# Substitutions in a nanobody designed against pyrroline-5-carboxylate reductase

The nanobody covers a surface of gammaproteobacterial pyrroline-5-carboxylate reductase where hydrophobic strand and helix residues lie between the polar ends of the modelled chain. All structures and binding outcomes here are computed, and no measured affinity supports them.

Target sequence: MQHRKITFIGAGNMARAIIAGLVSGGYPANLISVCAPSPNNRDALAADYGIISSADNAACAQEADVVVLAVKPQLMADVCQALQGQVSFDGKLVLSIAAGVQVERFYQLLGQSLNIVRIMPNTRRWSEKA

Starting nanobody: DVQLVESGGGLVQAGGSLGLSCAASGTKLTPDEMGWYRQAPGKQREMVATSSSGGTTNYADSAKGRFTISRDNAKNTVYLQMNSLKPEDTAVYYCNYRLIFVPSFQVDYWGQGTQVTVSS

The two are predicted to dock like this:
Amino acid sequence: MQHRKITFIGAGNMARAIIAGLVSGGYPANLISVCAPSPNNRDALAADYGIISSADNAACAQEADVVVLAVKPQLMADVCQALQGQVSFDGKLVLSIAAGVQVERFYQLLGQSLNIVRIMPNTRRWSEKA
Amino acid sequence: DVQLVESGGGLVQAGGSLGLSCAASGTKLTPDEMGWYRQAPGKQREMVATSSSGGTTNYADSAKGRFTISRDNAKNTVYLQMNSLKPEDTAVYYCNYRLIFVPSFQVDYWGQGTQVTVSS
Repeated sequence: MQHRKITFIGAGNMARAIIAGLVSGGYPANLISVCAPSPNNRDALAADYGIISSADNAACAQEADVVVLAVKPQLMADVCQALQGQVSFDGKLVLSIAAGVQVERFYQLLGQSLNIVRIMPNTRRWSEKA
Repeated sequence: DVQLVESGGGLVQAGGSLGLSCAASGTKLTPDEMGWYRQAPGKQREMVATSSSGGTTNYADSAKGRFTISRDNAKNTVYLQMNSLKPEDTAVYYCNYRLIFVPSFQVDYWGQGTQVTVSS
């Protein structure tokens, strides 16, 4: 089974739930990074789950195979626009948990075409129509 | 953007053969599993055959001995050779591309499907 580098942008309750599920399911914690403005939340996740805490959203996103956009919908535009031009998402999987933000909006905010999947927080299995 | 394009479906008489193919594009990620699922009218989608990146294959009982799944990694393509076809094999066949992070967290991509019709 391939293990991919996963970066979470956002360290709130939704990020915590997904990280907990990954680590309890046996995903290597050293392949998971969490980035957030507040060091308290990202450092708590690192302490609780053994994952990597980082202050540098763009560097972590650039290194990742999978980027999880786990910020509140009202912050999503600012977060994505700050990444625009700093990160190539070519070849990466982007996961979004933001209700009410459509896939085309992410193309606009990140300035590029994306392999993006919207995920439902209460779903055990995630998928997107091809 | 990941896209899966199935081809090879059609109409065939019972006892005949068909080969399906599915090409994946728009991603640099290697799938953990690719496979074929089918759905007959009014029925649930069911697994037919899967192939893991490590070369493990799995078949539904209804497919064993008649169907063979194979992969061409250079073309990012999965094939299903269907022999000794029966009318109950009539369904829309869907290509699946699966990323498995943990058993409870998987991401699936599906093709639009190709119709297979087996006449008696």

Numbering runs sequentially along each chain and follows no antibody scheme. Substitutions are always in the binder. Each mutant is made from the running best, initially the starting nanobody, and compared with it.

## 1. Leu29Asn/Leu99Met/Val102Leu

This mutant ranks worse and is dropped. In CDR1, Asn29 hydrogen-bonds to the backbone of target Gly91, and in CDR3, Met99 rests more fully against target Arg4 and Leu93. However, the larger Leu102 loses Val102's contact with target Tyr27, and binder Phe105 leaves target Leu95. Poorer seating of CDR3 may outweigh the gains.

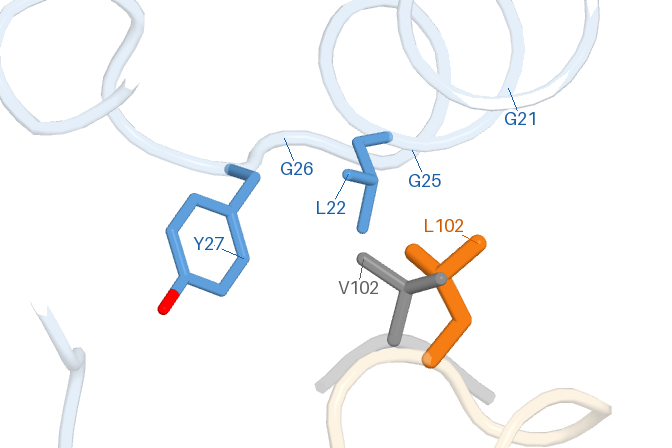
Val102Leu near target Leu22, Gly25 and Tyr27, with the old side chain gray, the new one orange and target residues blue. In every panel, a dashed line is a polar contact in that particular model; the description keeps to bonds found in a majority of the models.

## 2. Asp32Pro/Leu99Met/Phe101Leu/Gln106Lys

Predicted binding is far weaker, and the model cannot place the binder reliably. Pro32 cannot reproduce Asp32's salt bridge to target Arg4, while Leu101 removes a ring that lay against target Ile6, Tyr27 and Val66. Either loss could matter, as could the other CDR3 changes.

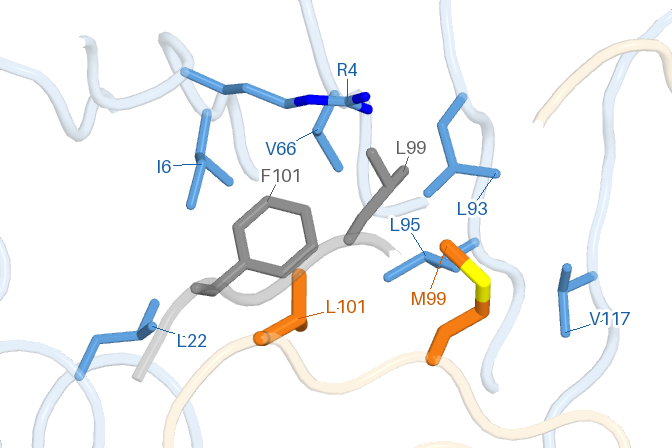
Phe101Leu and Leu99Met with target Arg4, Ile6, Val66 and Leu93.

## 3. Arg98Lys/Ser104Arg

These CDR3 substitutions are predicted to be tolerated, with essentially no change in rank, and are not retained. Lys98 no longer puts a positive charge beside target Arg125, but Arg104 places one beside target Arg124. One repulsion may simply replace another.

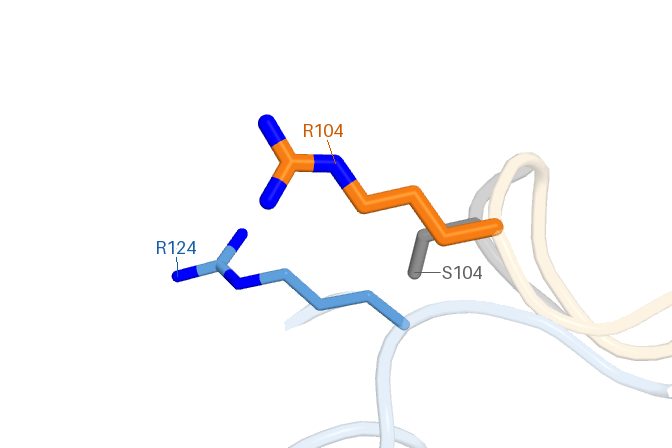
Ser104Arg beside target Arg124.

## 4. Thr30Asn/Ser53Leu

The pair is predicted to strengthen binding and becomes the running best. Asn30 keeps the backbone hydrogen bond with target Arg4 and adds one with Gln2. In CDR2, Leu53 leans on Gln2, whereas serine had no lasting contact. Binder Asp32 also gains a hydrogen bond to Gln2, suggesting that together the substitutions secure the target's N-terminus.

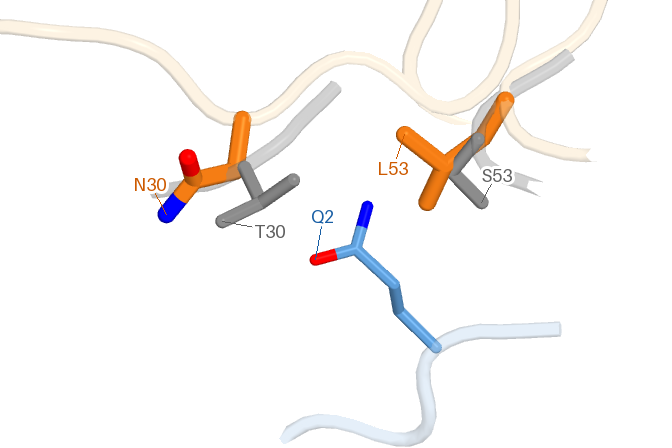
Thr30Asn and Ser53Leu with target Gln2.

## 5. Pro31Tyr/Asp32Leu/Phe105Trp

By the model, this mutant is much less likely to bind, and no dependable pose emerges. Leu32 lacks the carboxylate that engaged target Gln2 and Arg4. Tryptophan may crowd the site Phe105 occupied among target Ile18, Leu22, Leu95, Ile119 and Trp126, and Tyr31 removes a proline's constraint on CDR1.

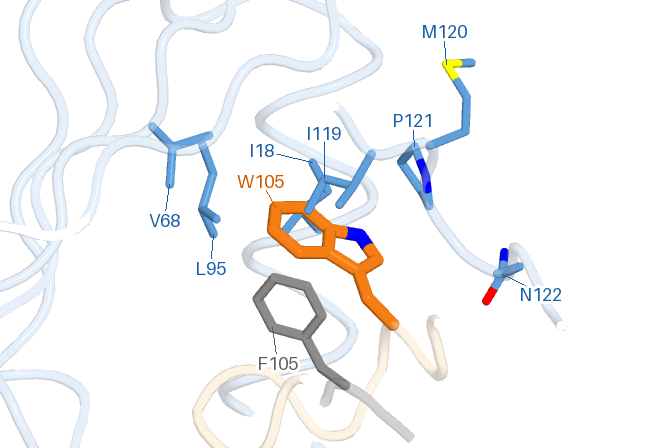
Phe105Trp with target Ile18, Leu95 and Ile119.

## 6. Leu29Ile/Ile100Leu/Tyr109Trp

Although conservative, this combination ranks far worse. Ile29 reaches target Leu93, and Leu100 remains peripheral. Trp109 spreads over target Leu93, Val117 and Glu128 but forfeits tyrosine's hydrogen bond to Asn115. Binder residues 30, 32 and 53 also lose contacts with target Gln2, so the added hydrophobic contact seems a poor exchange.

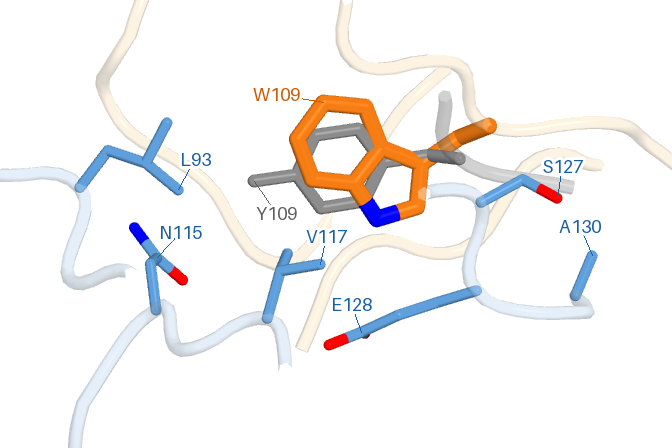
Tyr109Trp with target Leu93, Asn115, Val117 and Glu128.

## 7. Asp32Val/Phe101Val

These substitutions are predicted to be severely damaging and leave the pose uncertain. Valine can neither pair with target Arg4 as Asp32 did nor span Arg4, Ile6, Tyr27 and Val66 as Phe101 did. Their separate effects are unresolved.

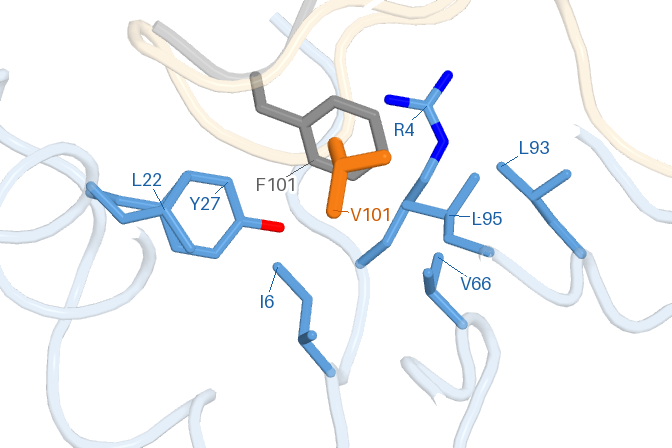
Phe101Val laid onto the earlier pose, near target Arg4, Ile6, Tyr27 and Val66.

## 8. Asn30Gln/Pro31Ala/Phe105Met

Predicted binding is about the same, and the running best stands. Gln30 keeps the backbone hydrogen bond with target Arg4 but not Gln2, and Ala31 makes no lasting contact. Flexible, nonpolar Met105 still meets target Ile18, Leu22 and Trp126, though it loses Leu95 and Ile119. A regained salt bridge from binder Lys28 to target Asp90 may offset these losses.

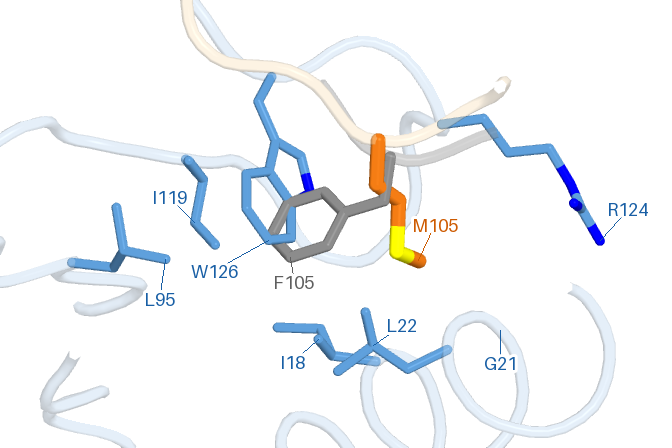
Phe105Met with target Ile18, Leu22, Leu95 and Trp126.

## 9. Leu99Gln/Phe101Tyr/Tyr109His

This mutant ranks far worse and has no trustworthy pose. Gln99 replaces a leucine that lay along target Arg4, and Tyr101 brings a hydroxyl to the largely nonpolar site around target Ile6 and Val66. The shorter His109 may not reach target Asn115. Aromatic character alone appears insufficient to preserve the interface.

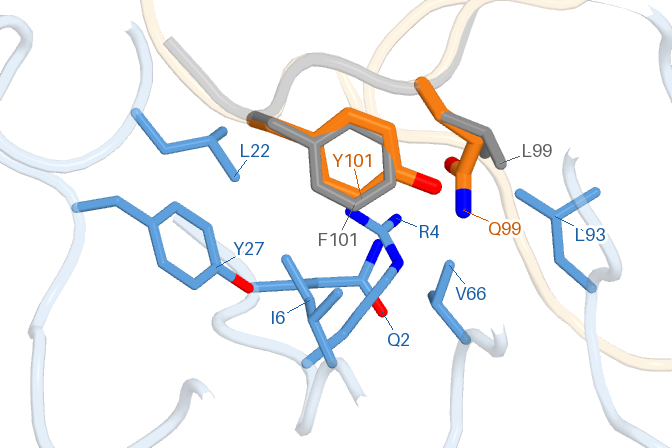
Phe101Tyr and Leu99Gln laid onto the earlier pose, near target Arg4, Ile6 and Val66.

## 10. Leu53Phe/Val102Asp/Asp108Thr/Tyr109Leu

The set is predicted to weaken binding greatly. Phe53 preserves contact with target Gln2, but Asp102 puts a charge against target Leu22 and loses Gly25 and Tyr27. Thr108 gives up the salt bridge to target Arg125, and Leu109 cannot hydrogen-bond to target Asn115. New contacts from the binder's N-terminus do not appear to compensate.

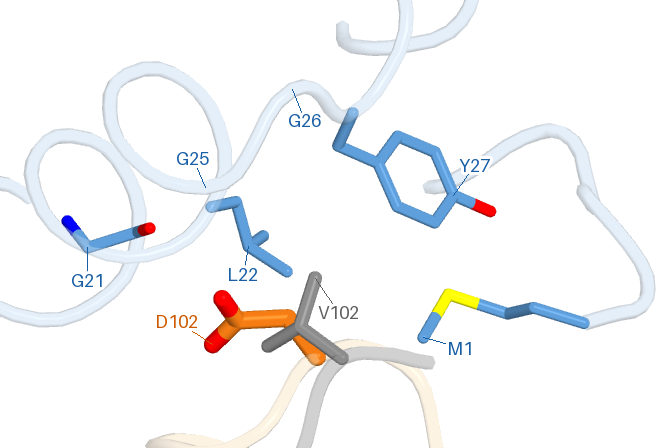
Val102Asp with target Leu22, Gly25 and Tyr27.

## 11. Pro31Gly/Ser104Pro/Val107Ala/Tyr109Phe

The model finds this mutant far less likely to bind and settles on no convincing pose. Ala107 shortens a side chain that touched target Val117, and Phe109 lacks the hydroxyl for target Asn115. Positions 31 and 104 only grazed the target, but glycine could loosen CDR1 and proline could distort CDR3.

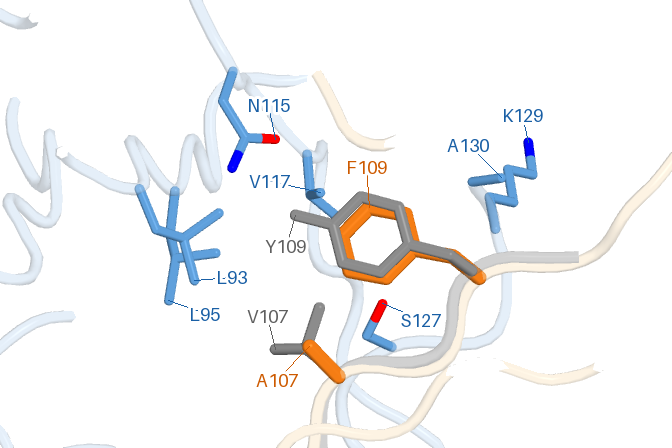
Tyr109Phe and Val107Ala laid onto the earlier pose, near target Leu93, Asn115 and Val117.

## 12. Leu53Ser/Val102Thr/Ser104Ala/Gln106Ser

Predicted binding is weaker. Ser53 gives up most of leucine's contact with target Gln2, and binder Asp32 loses a hydrogen bond there. Thr102 retains target Leu22 and Gly25 but not Tyr27, while Ala104 and Ser106 replace marginal contacts. Binder Phe105 also leaves target Ile18 and Leu95, so both regions may be loosened.

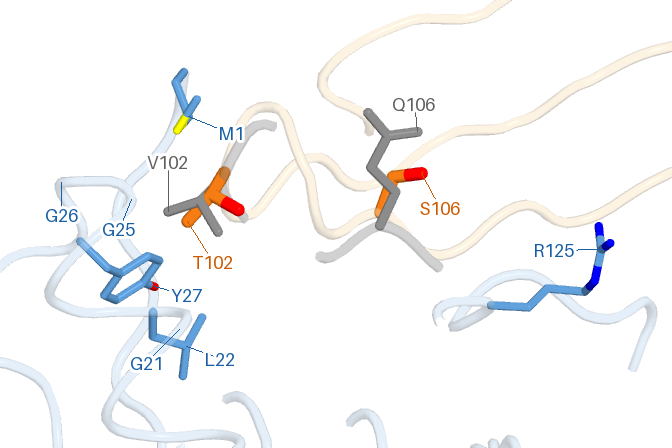
Val102Thr and Gln106Ser with target Leu22, Gly25, Tyr27 and Arg125.

## 13. Asp32Ser/Asp108Leu/Tyr109Asn

This mutant ranks worse, and its pose shifts. Ser32 loses aspartate's hold on target Gln2 and Arg4, and binder Asn30 and Leu53 also disengage. Leu108 trades the salt bridge to target Arg125 for contact with Ala99 and Arg118 to Met120, while Asn109 bonds to the Arg118 backbone instead of Asn115. The new arrangement apparently cannot make up for the old contacts.

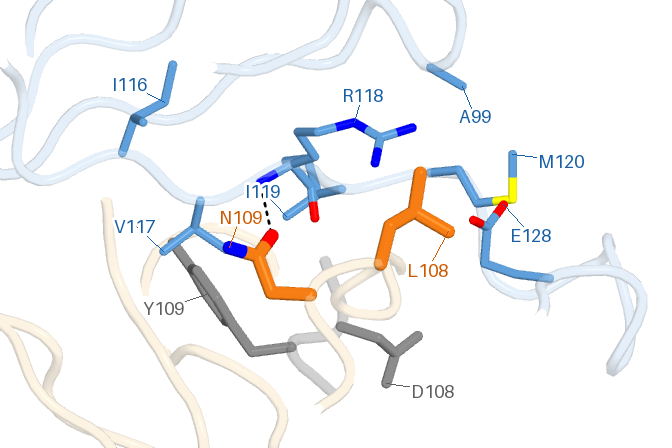
Asp108Leu and Tyr109Asn near target Ala99 and Arg118 to Met120, with the old binder laid onto the new pose.

## 14. Phe101Gly/Phe105Leu/Asp108Arg/Tyr109Lys

These CDR3 changes are predicted to be highly damaging, with no reliable placement of the binder. All three contacting rings disappear, probably leaving the target's hydrophobic surface from Ile6 to Val117 poorly covered. Arg108 also reverses the charge that paired with target Arg125, though its own effect is unknown.

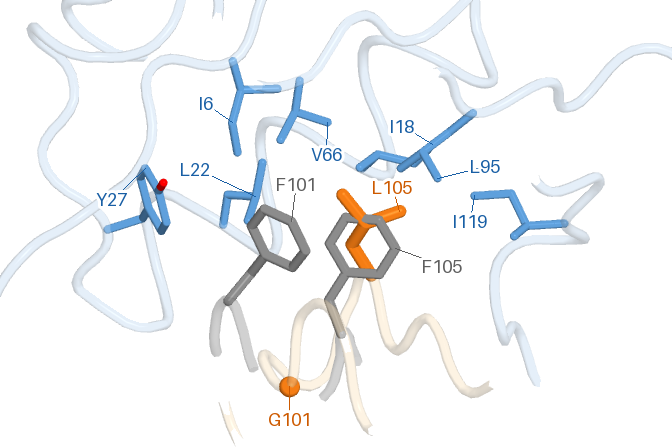
Phe105Leu and Phe101Gly with target Ile6, Ile18, Leu22, Val66 and Leu95.

## 15. Leu53Phe/Phe101Leu

Predicted binding is much weaker, and the pose is unresolved. Phe53 still met target Gln2 in mutant 10, so suspicion falls mainly on Leu101. Although hydrophobic, leucine probably lacks the reach and flat face needed among target Arg4, Ile6, Tyr27 and Val66.

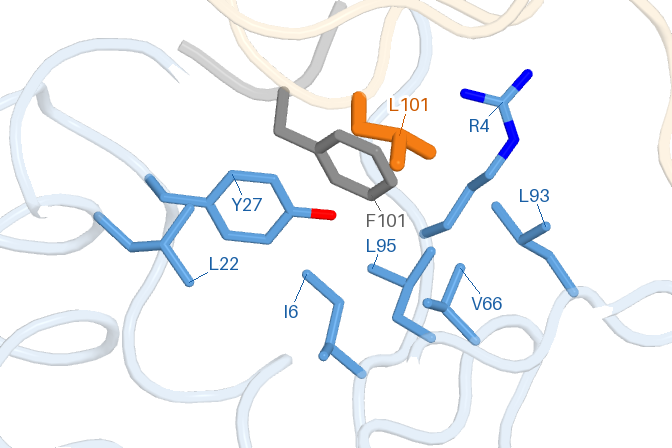
Phe101Leu with target Arg4, Ile6, Tyr27 and Val66.

## 16. Lys28Ile/Val102Thr/Ser104Thr

The combination is predicted to be advantageous and becomes the running best. Ile28 and Thr104 only brush target Asn115 and Arg124, respectively, and Thr102 keeps target Leu22 and Gly25 while losing Tyr27. The gain may be indirect, as binder Leu29 now meets target Leu93 and binder Asn30 engages target Gln2 more closely. Thr102 also appears in the weaker mutant 12, so it cannot be credited alone.

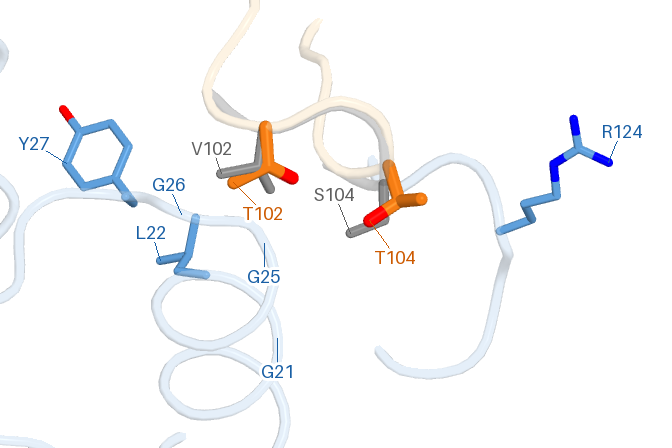
Val102Thr and Ser104Thr with target Leu22, Gly25, Tyr27 and Arg124.

## 17. Met34Gln/Gly54Asp/Pro103Glu/Asp108Lys

This mutant ranks better and is carried forward. Gln34 in CDR1, Asp54 in CDR2 and Glu103 in CDR3 make no lasting target contacts, so contacts do not explain any contribution from them. Lys108 replaces a backbone hydrogen bond with target Ser127 by one with Lys129 and lies against Glu128. Its positive charge may suit that glutamate, although no salt bridge is modelled.

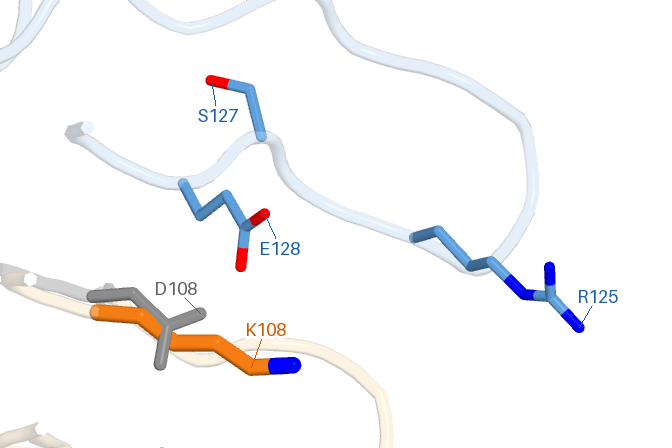
Asp108Lys with target Arg125, Ser127 and Glu128.

## The final design

The best design overall combines the substitutions of mutants 4, 16 and 17. It ranks far better than the start, and its interface is predicted with confidence.

Final nanobody: DVQLVESGGGLVQAGGSLGLSCAASGTILNPDEQGWYRQAPGKQREMVATSSLDGTTNYADSAKGRFTISRDNAKNTVYLQMNSLKPEDTAVYYCNYRLIFTETFQVKYWGQGTQVTVSS

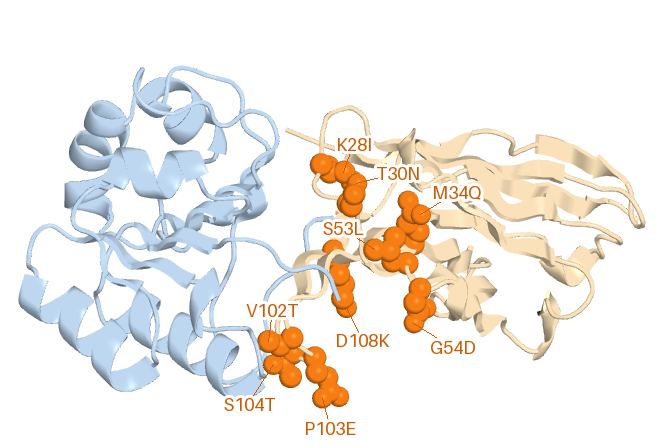
The final complex, with the target pale blue, the binder pale orange and side chains that differ from the start as orange spheres.

## What the predictions favor

The predictions favor a hydrophobic CDR3 flanked by polar contacts, although no substitution was tested alone. Binder Phe101 covers target Arg4, Ile6, Tyr27 and Val66, and every mutant replacing it loses a reliable pose. Position 105 suits phenylalanine, or possibly methionine, against target Ile18, Leu22 and Trp126. Compact, uncharged valine or threonine suits position 102 beside the target helix, while binder Leu29 and Val107 cover target Leu93.

At the target's N-terminus, the favored arrangement has binder Asp32 pairing with Arg4, and binder Asn30 and Leu53 holding Gln2. On the other flank, binder Tyr109 hydrogen-bonds to target Asn115, and every mutant replacing it ranks worse. Position 108 accepts aspartate or lysine, with backbone hydrogen bonds to the target's C-terminal loop.

The predictions argue against replacing Asp32, Phe101 or Tyr109, even with close relatives of the aromatic residues. They also disfavor putting a charge against target Leu22, or gaining hydrophobic contact at the cost of the bonds to target Gln2, Arg4 and Asn115.